The nanobody covered a largely acidic surface of an acyl carrier protein from Bacteroidales, where helices presented hydrophobic and polar side chains beside a loop rich in aspartate and glutamate. All structures and binding effects described here were predicted by computation, not measured.

Target sequence: MEFDEIKAIAFMRANSGIDTTAYDDDQLLNIIDIIWDFYEENGLLDIDADEEMDDEEDILDDLVAYATRMLKKDKQAKVDSLHIKPLIEAEIAYEQTLEPS

Starting nanobody: EVQLVESGGGLVQAGGSLRLSCVASGIGASLRLMAWYRQPPGNERDWVATIIEVGAVYADSVKGRFTVSRDNAKNTLYLQMNSLEPEDTATYYCWDVLRRIWGQGTLVTVSS

Modelled complex:
């Protein structure tokens, strides 16, 4: 139901399949913010779940590419590029645990 | 156009097992970020499990009893349901998370 950043970070650490001890909470929060910025810029924040997206696009690849660019521009991010996709997938999996209505 | 079609639902006695399938078809179809949901009669749709590249995450109510897997060669997502209980009675849906595509659902009825 309600997105909780603390729970989201804990979920990412538990479920990404990588060792996240090298990353502090601010680095993981930055990834969360980037994901939500991508949603906003691409019209994915629509609360009406009836609308279908263009299913010919690879949205996950686009999101990973976007996050990679944003993290390279941030001098403090220092996130291994091989970790970006697993962290994103874990964050999105957290979103699925929230009740949709 | 990606389409999801669930199958494998039916009537099963408590303690039994059932395997649901979700076949993805169409141009660009893939099983990268998928979830199972269920809607018990007269209730809201509830999250059951999510599968990502590194594994799967389950709702507490099904953990240890349900297993998600996929067969990429067949573009098929599976939900193996063991030790079924009457409260597992619901219409089960697969969901393509980022494309926001629901399947049509398959009914599972667990009798006591």
């Amino acid at each position: 139901m309600e997105f909780d950043e603390i729970k989201a970070i804990a979920f990412m650490r538990a479920n990404s399949g990588i060792d996240t001890t090298a990353y502090d909470d601010d680095q993981l929060l930055n990834i969360i913010d980037i994901i939500w910025d991508f949603y906003e810029e691409n019209g994915l924040l629509d609360i009406d779940a009836d609308e279908e997206m263009d299913d010919e696009e690879d949205i996950l690849d686009d999101l990973v590419a976007y996050a990679t660019r944003m993290l390279k521009k941030d001098k403090q991010a220092k996130v291994d590029s091989l970790h970006i996709k697993p962290l994103i997938e874990a964050e999105i999996a957290y979103e699925q645990t929230l009740e949709p209505s | 156009e990606v389409q999801l079609v669930e199958s494998g639902g039916g009537l099963v006695q408590a303690g039994g097992s059932l395997r649901l399938s979700c076949v993805a078809s169409g141009i660009g179809a893939s099983l990268r970020l998928m979830a199972w949901y269920r809607q018990p009669p007269g209730n809201e749709r509830d999250w059951v499990a999510t599968i990502i590249e590194v594994g799967a995450v389950y709702a507490d109510s099904v953990k240890g009893r349900f297993t998600v897997s996929r067969d990429n060669a067949k573009n098929t997502l599976y939900l193996q349901m063991n030790s079924l209980e009457p409260e597992d009675t619901a219409t089960y849906y697969c969901w393509d998370v980022l494309r926001r595509i629901w399947g049509q659902g398959t009914l599972v009825t667990v009798s006591s």

Numbering runs sequentially along each chain rather than by an antibody scheme. Each round made replacements in the incumbent, the best nanobody so far.

## Round 1: L98V/R100G

In CDR3, L98 rested against target I59 and L60, while R100 hydrogen-bonded to the backbone of target L44 and D46. Computed binding went down sharply. No reliable complex emerged, perhaps because both shorter residues fell short of their partners.

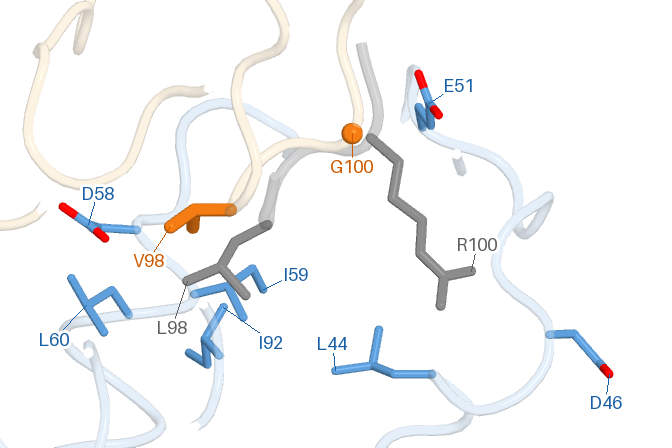
L98V/R100G near target L44, D46, I59 and L60, with old side chains gray, new ones orange and target residues blue. The close-ups each come from a single predicted structure, whose polar contacts are dashed; the text follows the consensus of the predictions, so the two can differ.

## Round 2: I27H/R100H

I27 in CDR1 only grazed target D55, whereas R100 held the target backbone at L44 and D46. The pair was disfavored by the calculation. H27 met target E56, but H100 made no lasting contact and binder R32 left target L60, losses that probably outweighed the gain.

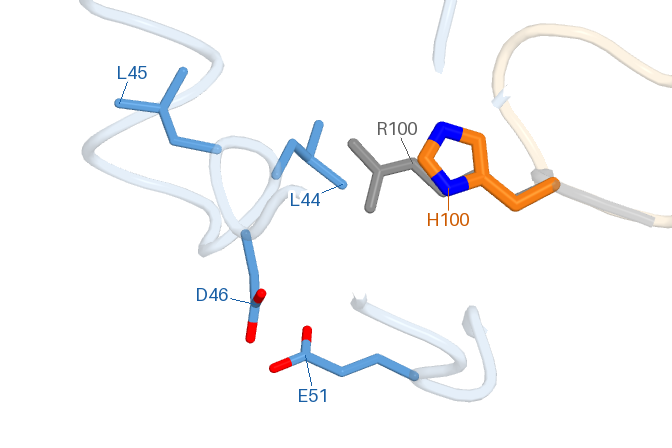
R100H beside target L44, L45, D46 and E51.

## Round 3: R32W/R99K/R100N

R32 in CDR1 formed salt bridges with target D58 and D61; R99 and R100 bonded to the target backbone at D55, L44 and D46. This variant was expected to be a much weaker binder. Its placement was uncertain, and losing two positive charges beside an acidic surface was one possible cause.

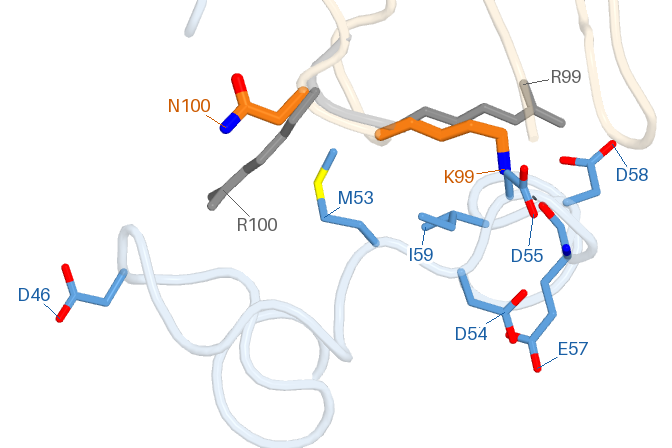
R99K/R100N near target D46, D55 and D58.

## Round 4: V57L

V57 in CDR2 sat against target F11 and N15. The replacement was predicted to be severely damaging. No dependable binding geometry remained, suggesting that this helical patch could not accommodate leucine's extra carbon and different branching.

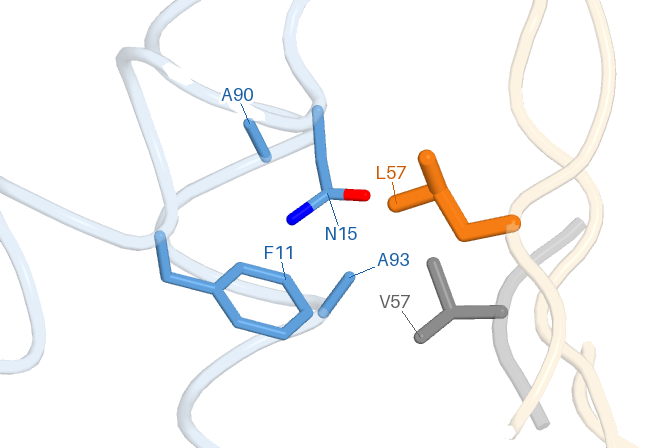
V57L beside target F11 and N15.

## Round 5: I52L/V97S

I52 in CDR2 leaned on target E89, and V97 in CDR3 on target Q96. Computed binding went down. L52 made only glancing contacts, while target Q96 gained hydrogen bonds to binder S97, T50 and the L33 backbone but lost one each to Y37 and W95. The new bonds apparently did not repay the disruption.

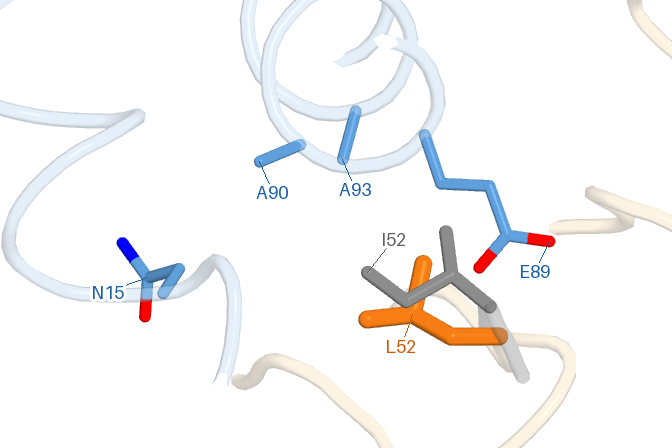
I52L among target N15, E89, A90 and A93.

## Round 6: I52G/R99D/R100Y

I52 touched target E89, and the two arginines engaged the target loop at D55, L44 and D46. The calculation strongly disfavored the combination and gave no trustworthy complex. Glycine may have left a cavity, and aspartate may have been repelled by the acidic loop.

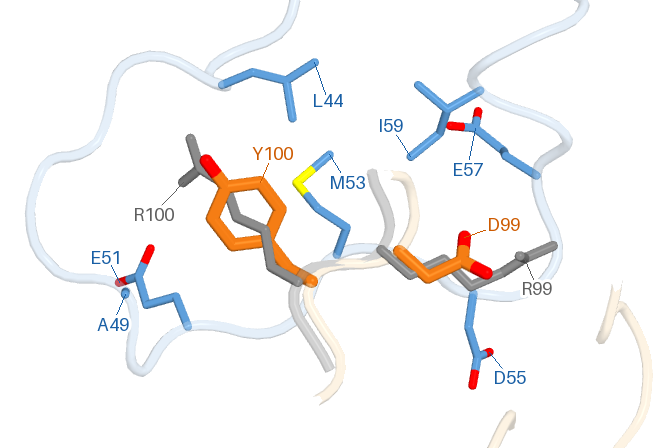
R99D/R100Y, laid onto the earlier design's pose, near target L44, D55 and E57.

## Round 7: V54T

V54 in CDR2 lightly brushed target N15, S16, G17 and E89. Threonine was predicted to be tolerated, without displacing the incumbent. It settled against target S16 and G17 and hydrogen-bonded to the S16 backbone, a bond that may simply have replaced one to water.

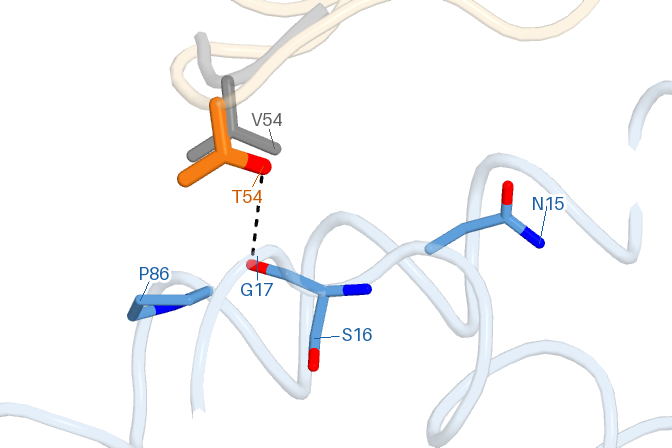
V54T beside target N15, S16 and G17.

## Round 8: I52N

This time I52, which lay against target E89, changed alone. A far weaker binder was expected. The complex could not be modelled reliably, but the result suggested a need for nonpolar bulk here: even glutamate offers a hydrocarbon stem to pack against.

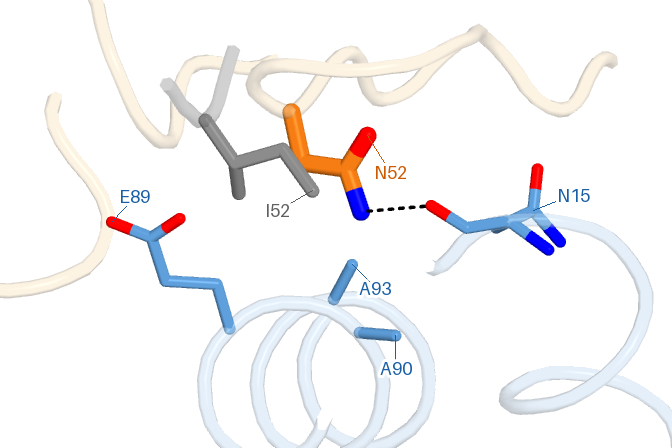
I52N facing target N15, E89, A90 and A93.

## Round 9: I52T/V57L

Together, I52 and V57 covered target E89, F11 and N15. Computed binding dropped steeply, and no clear bound arrangement emerged. Since V57L had done the same alone, little could be concluded about threonine.

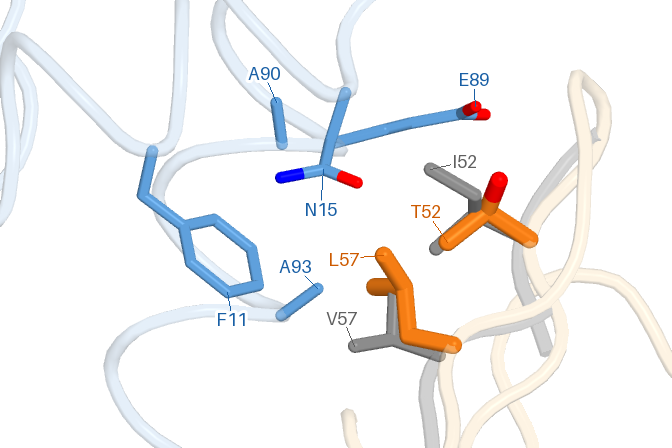
I52T/V57L near target F11, N15 and E89.

## Round 10: I52Y/V54H

I52 contacted target E89, with V54 skimming the target around S16. The two rings were predicted to be highly damaging. The nanobody had no well-defined position, possibly because they crowded CDR2 away from the surface.

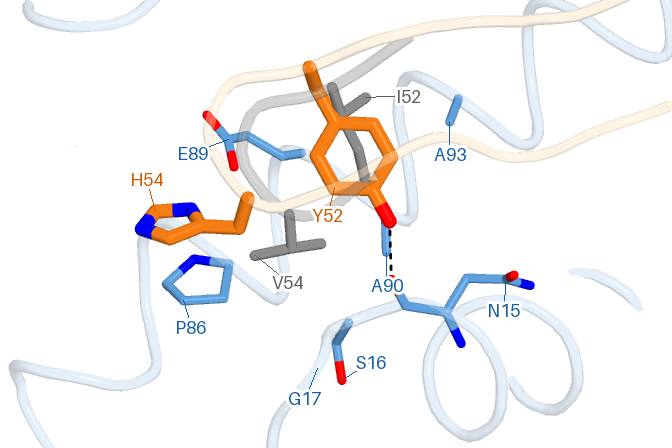
I52Y/V54H near target N15, S16 and E89.

## Round 11: V97I

V97 lay against target Q96. Isoleucine was favored by the calculation, and this variant became the incumbent. I97 kept that contact and also reached target I92, so its added carbon probably buried more hydrophobic surface.

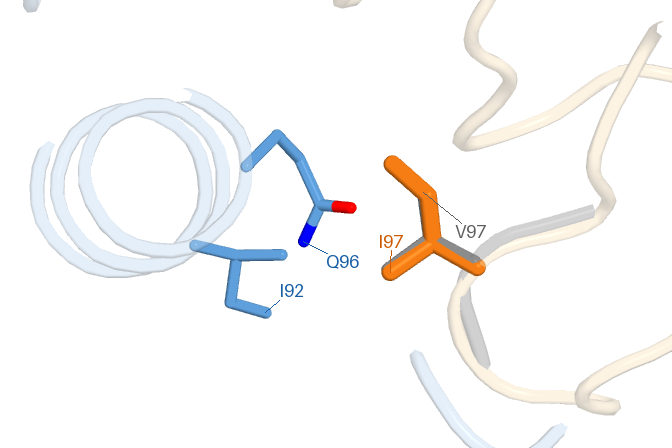
V97I beside target I92 and Q96.

## Round 12: E53W/V54Q

E53 in CDR2 formed a salt bridge with target K85 and a backbone hydrogen bond to target E89; V54 made only light contacts. Computed binding fell far below the incumbent's. With no reliable structure, the lost charge pair and the added bulk were both plausible causes.

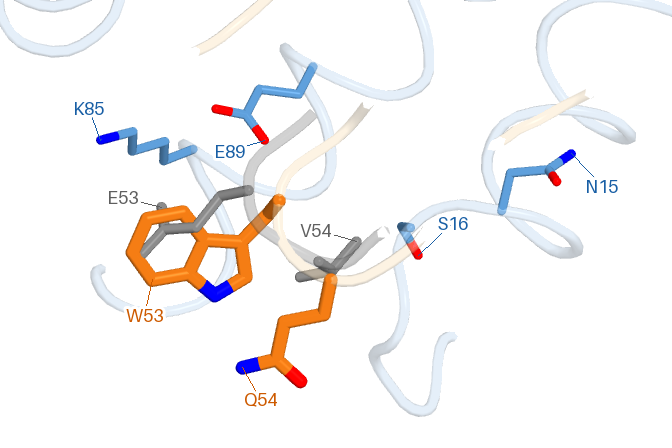
E53W/V54Q near target S16, K85 and E89.

## Round 13: L33I

L33 in CDR1 rested on target I92, as did binder I97. The calculation heavily disfavored the isomer. It gave no convincing complex; branching nearer the backbone may have fitted poorly among these neighbours.

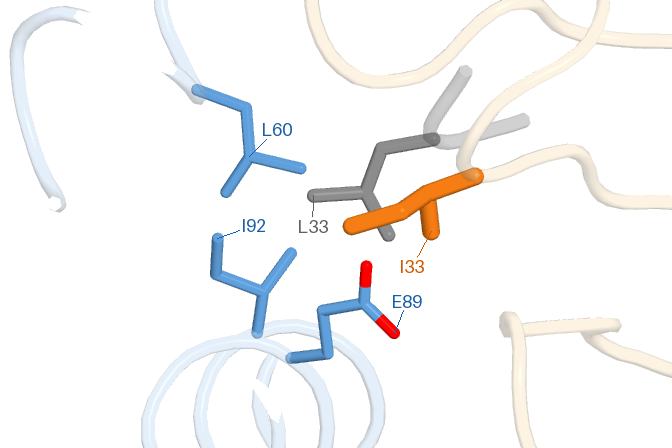
L33I among target L60, E89 and I92.

## Round 14: I27R/I97Y

In the incumbent, I27 touched target E56, and I97 spanned target I92 and Q96. The variant was expected to be a much weaker binder. R27 scarcely reached the target, while Y97 added hydrogen bonds to target Y39 and E95. However, binder V2 and Y37 each lost a hydrogen bond and L98 left target I59, suggesting that the large ring shifted the interface.

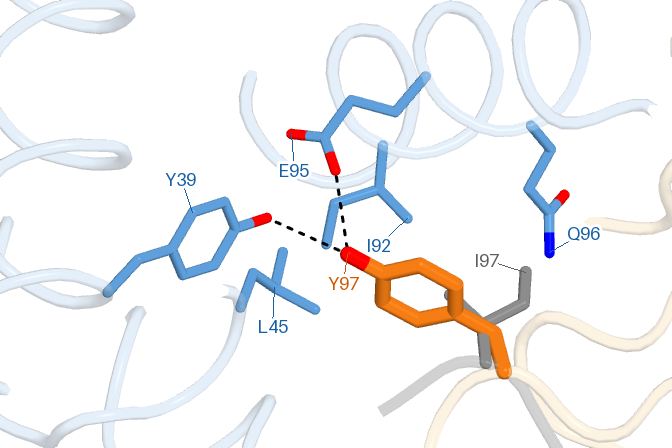
I97Y near target Y39, I92, E95 and Q96.

## Round 15: R32N/V54A/I97V

R32 paired with target D58 and D61 but lay near the like-charged target K85. V54 made faint contacts, and I97 touched target I92 and Q96. Computed binding went up, giving a new incumbent that carried R32N/V54A, with valine restored at 97.

N32 and A54 only brushed the target, and V97 no longer reached target I92, so the contacts did not explain the gain. Relief of repulsion from target K85 was one possibility.

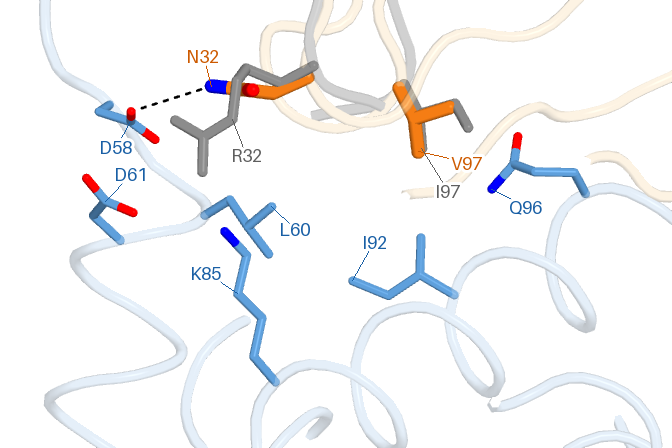
R32N/I97V near target D58, D61, K85, I92 and Q96.

## Round 16: E53D

E53 now held only its backbone hydrogen bond to target E89. Computed binding was essentially unchanged, and the incumbent stayed. D53 kept the bond and gained a salt bridge with target K85, perhaps offset by its closeness to the negative charge of target E89.

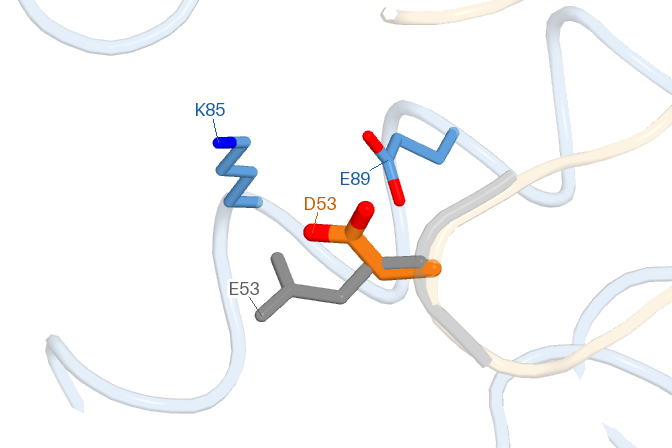
E53D beside target K85 and E89.

## Round 17: I27F/N32Q/L98F

I27 and N32 grazed target E56 and L60 respectively, while L98 covered target I59, L60 and I92. Enlarging all three was predicted to be damaging. F27 met target E56, Q32 bonded to the target E57 backbone and F98 kept leucine's partners, but binder R100 lost its packing against target L44. These contacts offered no clear explanation.

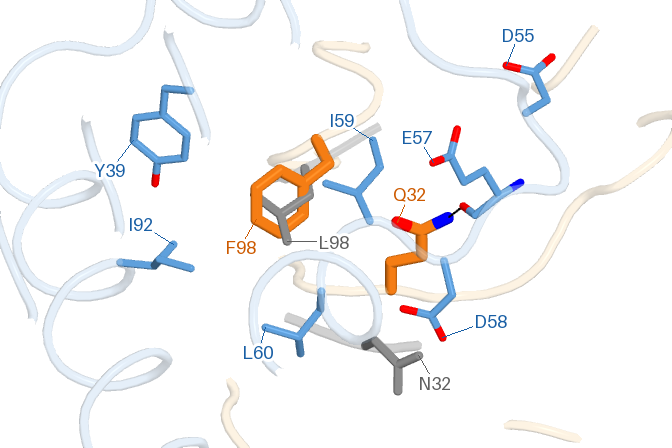
N32Q/L98F near target E57, D58, I59, L60 and I92.

## Round 18: L33I/L98G

L33 touched target I92, which L98 also contacted along with target I59 and L60. The pair was predicted to be advantageous and was carried forward. I33 spread across target L60, E89 and I92, and G98 formed a backbone-to-backbone hydrogen bond with target I59. Binder R99 gained a salt bridge with target D58, although binder D96 also neared that acid and R100 lost its bond to target L44.

Removing the side chain at 98 may have drawn CDR3 closer and made room for I33, which had been strongly disfavored in round 13. The background also differed at 32, 54 and 97, and neither replacement could be credited alone.

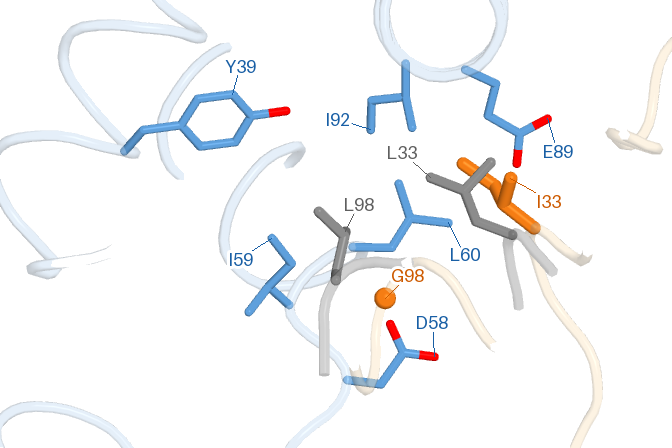
L33I/L98G near target D58, I59, L60, E89 and I92.

## What the predictions favored

The best design carried R32N/L33I/V54A/L98G and was expected to be a much stronger binder than the start, with a confidently modelled interface.

Final nanobody: EVQLVESGGGLVQAGGSLRLSCVASGIGASLNIMAWYRQPPGNERDWVATIIEAGAVYADSVKGRFTVSRDNAKNTLYLQMNSLEPEDTATYYCWDVGRRIWGQGTLVTVSS

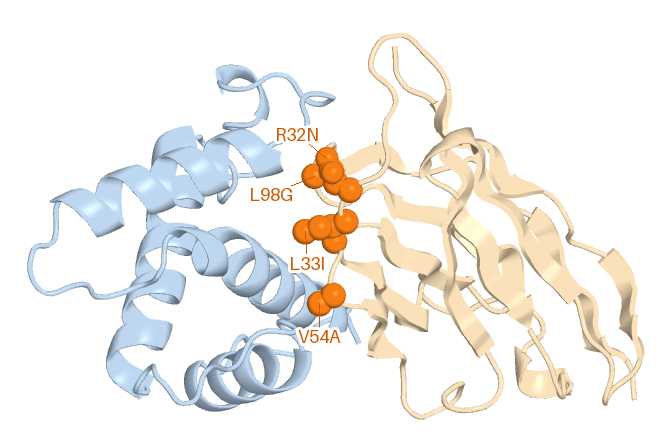
The final complex, with the target pale blue, the binder pale orange and side chains that differ from the start as orange spheres.

On the target's helices, the predictions favored closely fitted aliphatic side chains: binder I52 against target E89 and A90, V57 against target F11 and N15, and valine or isoleucine at 97. Binder Y37 and W95 supplied hydrogen bonds to target Q96, with binder W47 packed alongside. I33 was favored in the company of G98, whose backbone met target I59.

Along the acidic loop, the favored designs all kept arginine at binder positions 99 and 100, although neither was tested alone. Position 32 did not need its charge, 53 accepted either acid, and 54 accommodated small residues. The calculations argued against leucine at 57, asparagine at 52, and combinations that put bulky rings into CDR2 or at 97, even when a ring brought new hydrogen bonds.